# Nanobody substitutions against ribosomal protein uL6

Target, large ribosomal subunit protein uL6 from Mollicutes: MSRIGKRIIALPEGVSANMNGNTITVTGKLGTLSLDKNPVIKVNILENQITVENTNTEKRNNKKSSSLHGTTNANISNLVTGVSKGYKKEMKIIGVGYKTKLVGNALELSLGFSHPVKFEIPEGIKIEVKKPTEFSVSGIDKVLVGNTAAKIRDFKKPEPYGGKGIRYTDEKVLRKAGKQAQ

Starting nanobody: QVQLVETGGGLVQTGGSLRLSCKASGRTFSIKAMGWFRQAPGKERDFVAKIRWLTGFRTYADSVKGRFTISRDNASNMVYLLMNNLKPEDTAVYYCAATDDMLSRFRRESDVDYWGQGTQVTVSS

Folding the sequences together gives this model.
């Protein structure tokens, strides 16, 4: 049995959950998400909480079902957080002349290439540009927010020598000495 | 490599209902979203509905909101489109579609990695 799988998932005010077959649907003020679970994992919706049980009875499946137990709990917990609070990544760009702006449903990035990079914003993602060098990526889907932010960062990863590039606001980037060494 | 096979098309009267099914096979573990497009004669393939694989996030074209419902069954690698209150303008070839790209908007043909063969839906007056 997984230590994570045993955790009780509290449902905040305004968040509801229901089951239909192996589909768990979670609804909150920010939207609705769902998850299809493995049948070996039982999900109980009680009052204002969700619990997750491993119903495996076959020894040959113990490791797999224990992993599913923990993963299912974590995924449901993420849905609850997503529809109630949401997820957000704060990002910034370092470099002379590097900037961002919103153009329609895309983020346009000037990163020193011969042409600006145009990133189409996935549905379910909101990008807010606070300054040409500072923006945020938000949404109710934790994985989508993370992947969107990572994709944007990959357009110009921070350089080890000059520190130029796109980074998360709280990211620490080590710089190597080079031509600009003391 | 992913193969998509649609079933459930046919002829139906205005106001009627149909349920389309799509079975995914092959390297289905790479799929990040599945959905449906449709193509009326002389027109481009238009987006109908999408469901994201992990979180079930659903998106619908405005023209079908409230009438169509997309769903899936992970265990069987099936995606369904329940079409209620059908109208003559819903007449089209309906294509199952899938993408390996988590970030795909899934709105244009170029946003899709895999296509089914299509199934005809005809809504009579």

The target site spans helical residues (Val143, Leu144, Asn147, Thr148, Lys151), strands (Leu33 to Asp36, Glu120 to Pro122) and loops (Asn105, Glu123, Gly124, Ile140, Asp141). Numbering runs sequentially along each chain, without an antibody scheme. All structures and binding changes are computed, and none is confirmed by measurement.

## Trial 1

R107F + R108L replaces CDR3 arginines that form salt bridges with target Glu123 and Glu120, respectively. This variant is predicted to bind far worse than the starting design. It has no reliable modelled placement, plausibly because hydrophobic side chains cannot pair with these acids.

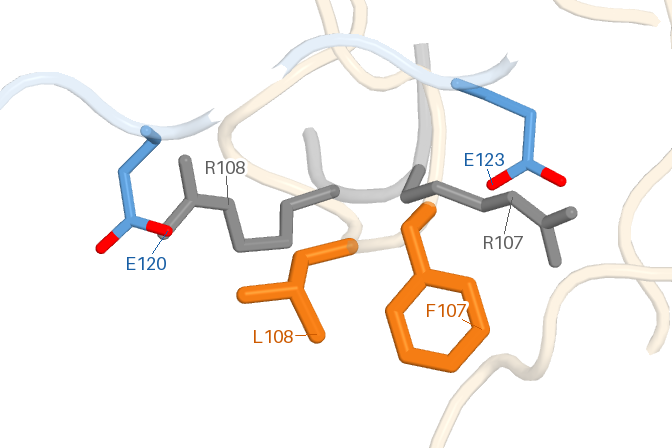
R107F + R108L beside target Glu120 and Glu123, with old side chains gray, new ones orange and target residues blue. Here and below, any dashes link polar atoms that lie close in one sampled model; the text goes by what most predictions agree on, which may be fewer bonds.

## Trial 2

In R52D + T55L + G56H + R107Y, the outgoing Arg52 touches target Glu123 and Leu144, Thr55 and Gly56 pair with the target Ser34 backbone, and Arg107 bridges to Glu123. With these installed, the nanobody is expected to be a far inferior binder. Its position is uncertain. An aspartate near target acids may be repelled, but no substitution is isolated.

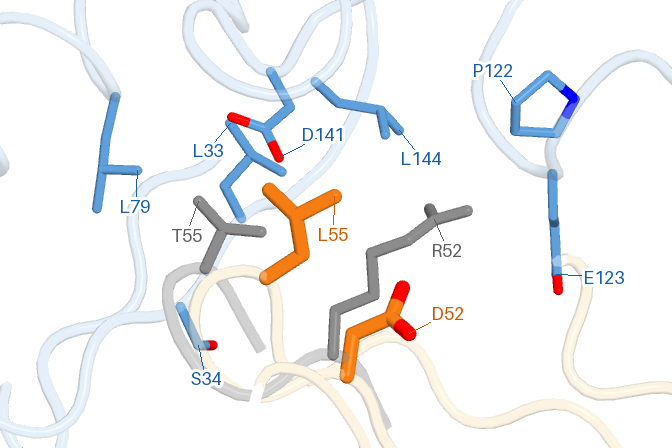
T55L and R52D near target Ser34, Glu123, Asp141 and Leu144.

## Trial 3

L54I + L103S alters Leu54, which only grazes the target, and Leu103, which rests against target Phe119, Pro122, Asn147, Thr148 and Lys151. Once the pair is introduced, the predicted interaction weakens sharply. No dependable complex emerges. Serine is probably too small and polar to cover the surface under Leu103, though L54I may contribute.

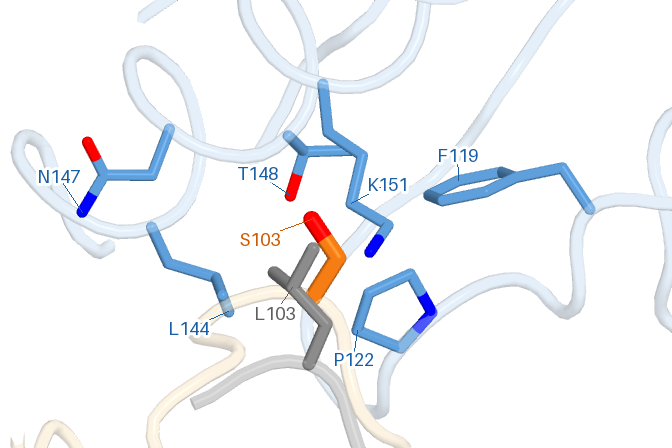
L103S among target Phe119, Pro122, Asn147, Thr148 and Lys151.

## Trial 4

R52K + R107I changes Arg52, hydrogen-bonded to the backbone of target Glu123, and Arg107, paired with its carboxylate. The binder bearing them falls far below the working design in predicted binding. Its contacts cannot be assigned confidently, but a poorer hold on Glu123 is a reasonable explanation.

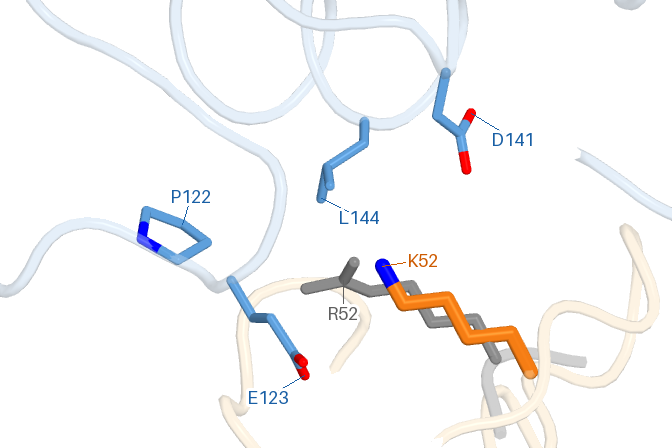
R52K near target Glu123, Asp141 and Leu144.

## Trial 5

G56F + M102L replaces Gly56, backbone-bonded to target Ser34, and Met102, which lies on target Val143, Leu144 and Asn147. For this binder, the pair is predicted to help binding, and both join the working design.

Phe56 trades the backbone bond for packing against target Thr23, Ser34 and Asp36, while Leu102 keeps methionine's partners. Either the added ring surface or leucine's lower flexibility could explain the gain.

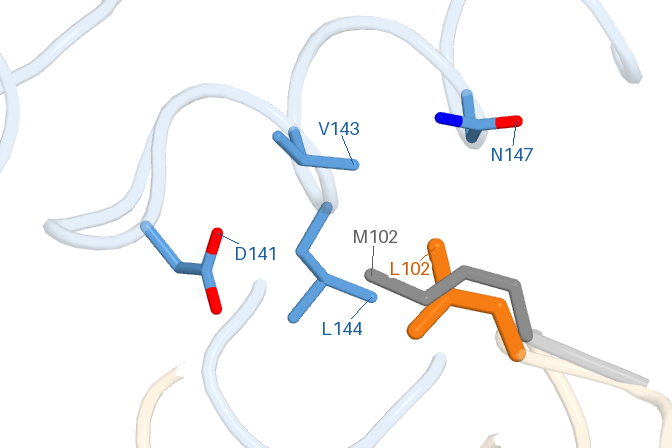
M102L against target Val143, Leu144 and Asn147.

## Trial 6

T55W + F56W + F57M + R107Y changes a CDR2 stretch touching target Ser34, Asp141 and Gly124, plus the arginine paired with target Glu123. The variant is predicted to bind much worse.

The tryptophans make only glancing contact, Met57 has no stable partner, and binder Arg52 loses its contacts. Tyr107 hydrogen-bonds to Glu123 and binder Lys50 gains a salt bridge there, apparently too little to offset a bulky loop that no longer seats closely.

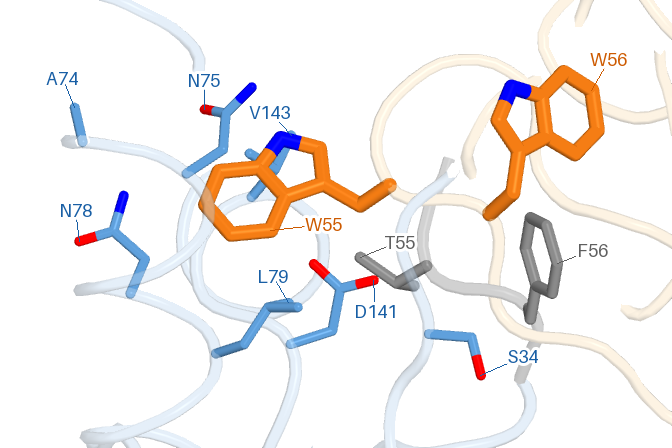
T55W and F56W near target Ser34, Leu79 and Asp141.

## Trial 7

L54Q + F57Y replaces Leu54, which brushes target Ser34 and Leu35, and Phe57, which lies on target Glu123 and Gly124. With these installed, the nanobody is expected to be a roughly equivalent binder, and neither is kept. Gln54 stays peripheral, while Tyr57 meets target Leu33, Gly124 and Ile140, perhaps an even exchange of packing.

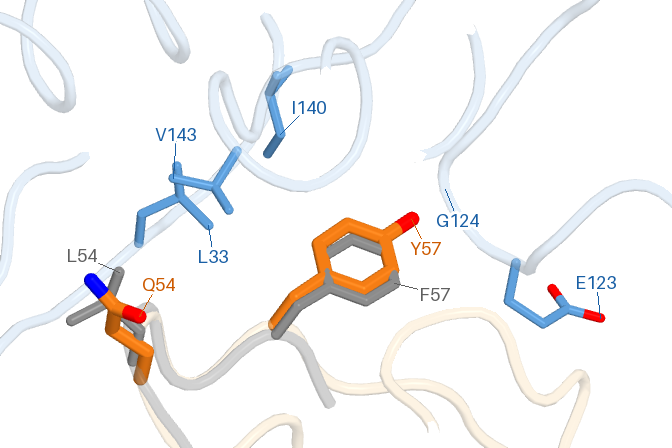
F57Y and L54Q near target Leu33, Gly124 and Ile140.

## Trial 8

R52K + L102Y changes residues that both touch target Leu144, with Arg52 also bonded to the Glu123 backbone. Once they are introduced, the modelled interaction weakens greatly.

Lys52 hardly reaches the target. Tyr102 hydrogen-bonds to target Asp141 but leaves Asn147, and binder Phe57 and Asn74 lose packing, although Lys50 gains a salt bridge. The larger ring may shift the binder, but lysine could share responsibility.

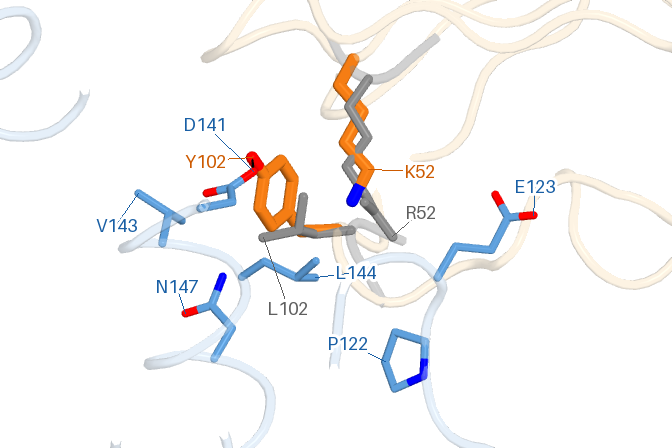
L102Y and R52K near target Glu123, Asp141 and Leu144.

## Trial 9

F29S + T55S alters Phe29, a CDR1 residue without lasting target contact, and Thr55, which hydrogen-bonds to target Ser34 and Asp141. The binder bearing them is predicted to underperform the working design.

Ser55 keeps only the Asp141 bond, and binder Arg105 loses its salt bridge to target Glu123. Removing threonine's methyl may loosen CDR2 in this particular background, or F29S may act indirectly.

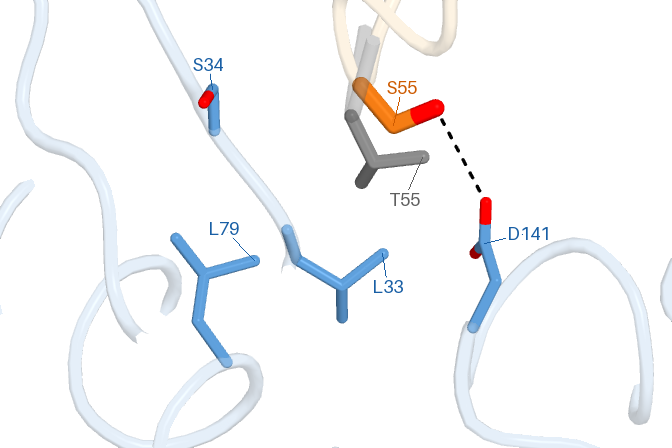
T55S beside target Ser34, Leu79 and Asp141.

## Trial 10

R52K + L103Y replaces the arginine at target Glu123 and Leu144 and the leucine nestled among target Pro122, Asn147, Thr148 and Lys151. For this binder, the pair is predicted to hinder binding severely. No trustworthy arrangement results. Tyrosine may be too large here, although R52K also appears in earlier steep declines.

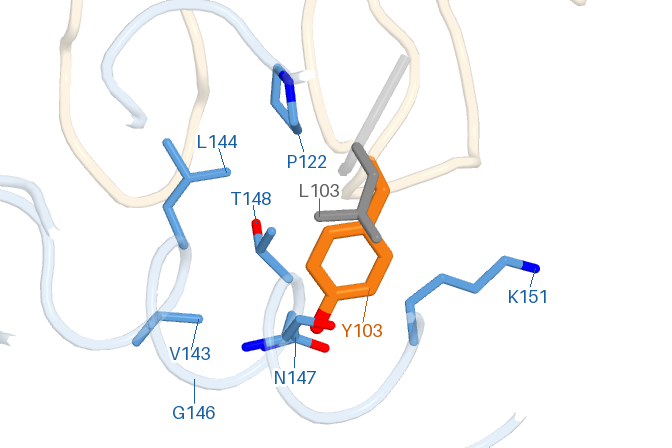
L103Y, laid onto the earlier design's pose, near target Pro122, Asn147, Thr148 and Lys151.

## Trial 11

R52L + F57Y changes Arg52, which contacts target Leu144 and the Glu123 backbone, and Phe57, which touches target Glu123 and Gly124. This variant is predicted to bind better and becomes the working design.

Leu52 only skims target Asp141 and Leu144, while Tyr57 settles against Leu33, Gly124 and Ile140. F57Y brings no net gain alongside L54Q in trial 7, which suggests a role for leucine or the combination. Leucine's sparse contacts do not explain it.

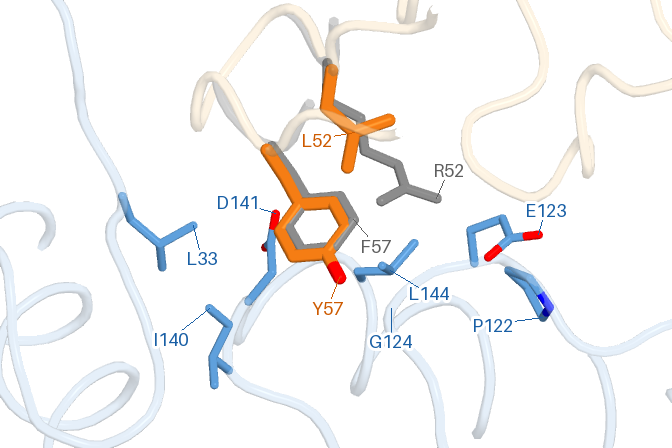
F57Y and R52L near target Leu33, Gly124, Ile140 and Leu144.

## Trial 12

R105N + R108N replaces Arg105, which bonds to the target Ile121 backbone and pairs with Glu123, and Arg108, which pairs with target Glu120. With these installed, the nanobody is expected to be a much poorer binder. Binder Asn105 scarcely meets Glu120 and Asn108 has no consistent partner. Asparagine likely lacks the reach and charge this acidic stretch favors.

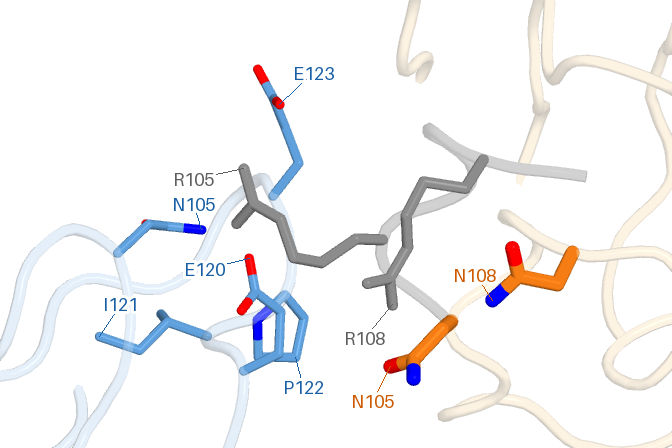
R105N + R108N beside target Glu120, Ile121 and Glu123.

## Trial 13

L52K + R105K changes Leu52, lightly touching target Asp141 and Leu144, and Arg105, lying along target Glu120, Ile121 and Glu123. Once the lysines are introduced, the computed interaction weakens drastically, leaving the binding geometry unresolved. Charge alone may not replace arginine's branched hydrogen-bonding group at 105, but lysine at 52 confounds that reading.

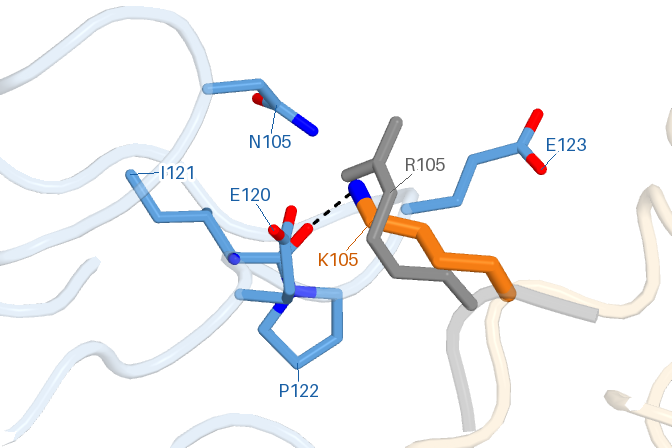
R105K beside target Glu120, Ile121 and Glu123.

## Trial 14

F56Q + L102F replaces Phe56, spread over target Thr23 and Ser34 to Asp36, and Leu102, on target Val143, Leu144 and Asn147. The binder bearing them trails the working design in predicted binding. Gln56 touches only Ser34, while Phe102 keeps the same partners. Reduced packing at 56 or a poorer fit at 102 could be responsible.

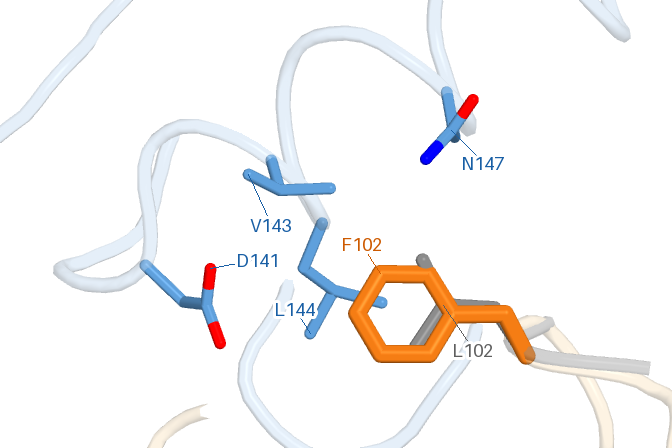
L102F against target Val143, Leu144 and Asn147.

## Trial 15

L54Y + R105N alters peripheral Leu54 and the arginine that engages target Ile121 and Glu123. For this binder, the pair is predicted to hinder binding.

Tyr54 just grazes target Val143. Binder Asn105 hydrogen-bonds to target Glu120 and the Glu123 backbone, which probably does not repay the lost salt bridge. The decline is milder than in trial 12, possibly because binder Arg108 remains.

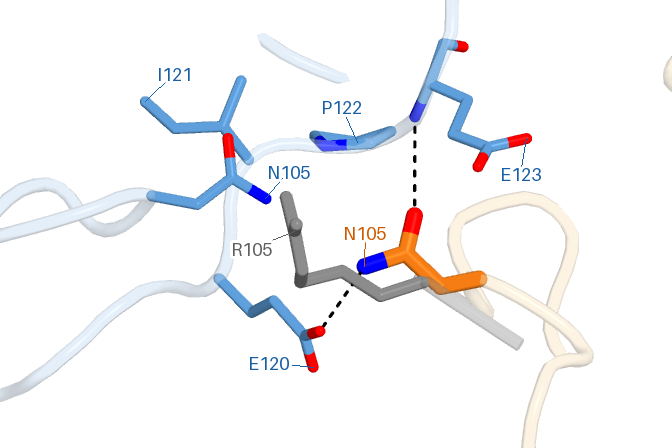
R105N near target Glu120, Ile121 and Glu123.

## Trial 16

L102H + R105Y changes the leucine on the target helix and the arginine at target Ile121 and Glu123. With these installed, the nanobody is expected to be a far weaker binder.

His102 retains packing on target Val143 and Leu144 and hydrogen-bonds to Asn147. Tyr105 merely leans on target Glu120, so the missing arginine interactions are a likely cost, though histidine's share is unknown.

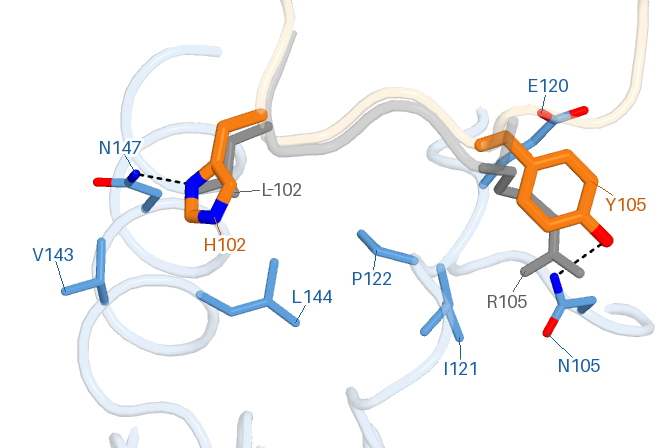
R105Y and L102H near target Glu120, Val143, Leu144 and Asn147.

## Trial 17

F56G + R58K removes the ring covering target Thr23 and Ser34 to Asp36 and changes Arg58, which has no persistent target contact. The variant is predicted to bind better, and both substitutions carry forward.

Gly56 only brushes Ser34 and Lys58 stays uninvolved, but binder framework Arg72 gains hydrogen bonds to target Ser34. Removing the ring may let the framework approach, even though binder Asp73 now sits near like-charged target Asp36. The result also hints that M102L drives the gain in trial 5.

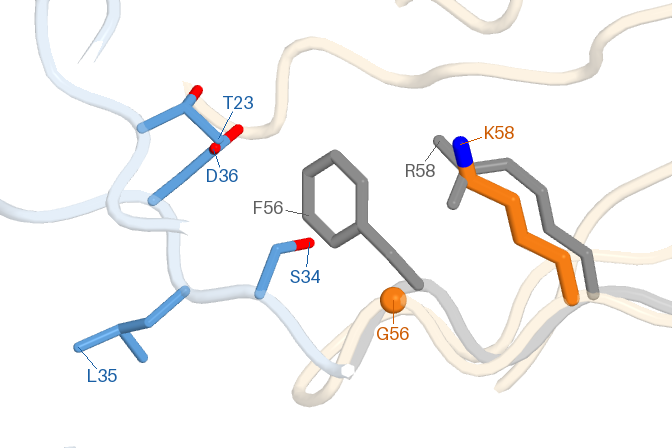
F56G + R58K with target Thr23, Ser34, Leu35 and Asp36.

## Trial 18

In F29S + L54Q + T55S + D100S, the outgoing Phe29 and Asp100 lack stable target contacts, Leu54 is marginal, and Thr55 engages target Ser34, Leu79 and Asp141. The binder bearing them is predicted to outperform the working design, and all are kept.

Ser55 preserves the Ser34 and Asp141 hydrogen bonds, Gln54 remains marginal, and Ser29 and Ser100 find no steady partners. These contacts do not explain the gain. Since F29S + T55S lowers predicted binding in trial 9, the surrounding sequence appears to matter.

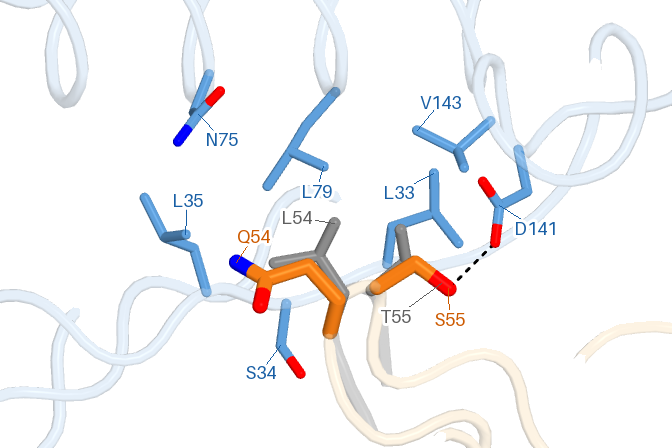
T55S and L54Q near target Ser34, Leu35 and Asp141.

## The final design

The trial 18 design is the best overall and is predicted to bind far better than the start, with a confidently modelled interface. It carries F29S + R52L + L54Q + T55S + F57Y + R58K + D100S + M102L.

Final sequence: QVQLVETGGGLVQTGGSLRLSCKASGRTSSIKAMGWFRQAPGKERDFVAKILWQSGYKTYADSVKGRFTISRDNASNMVYLLMNNLKPEDTAVYYCAATSDLLSRFRRESDVDYWGQGTQVTVSS

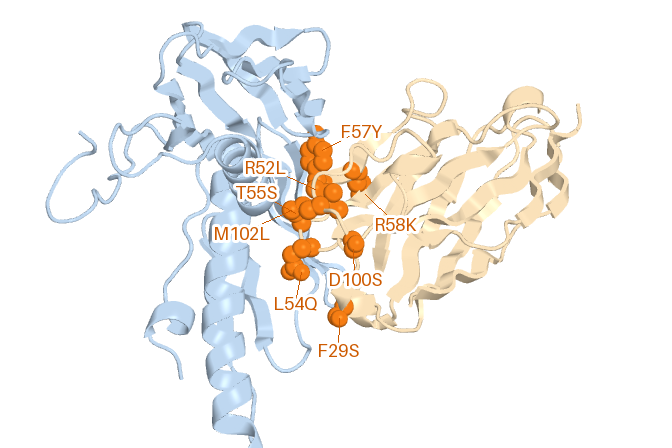
The final complex, with the target pale blue, the binder pale orange and side chains that differ from the start as orange spheres.

## What the target wants

The predictions favor CDR3 leucines at 102 and 103 against the target helix, and arginines at 105, 107 and 108 facing target Glu120 and Glu123. In CDR2 they favor a small hydroxyl side chain at 55 for target Asp141, and Tyr57 against target Leu33, Gly124 and Ile140, accompanied by binder Leu52. Glycine at 56 may leave room for framework Arg72 to reach target Ser34.

They disfavor replacing those CDR3 arginines, rings at 102, serine or tyrosine at 103, bulk at 55, and lysine or aspartate at 52. Every trial combines substitutions, so each single-position preference remains an inference.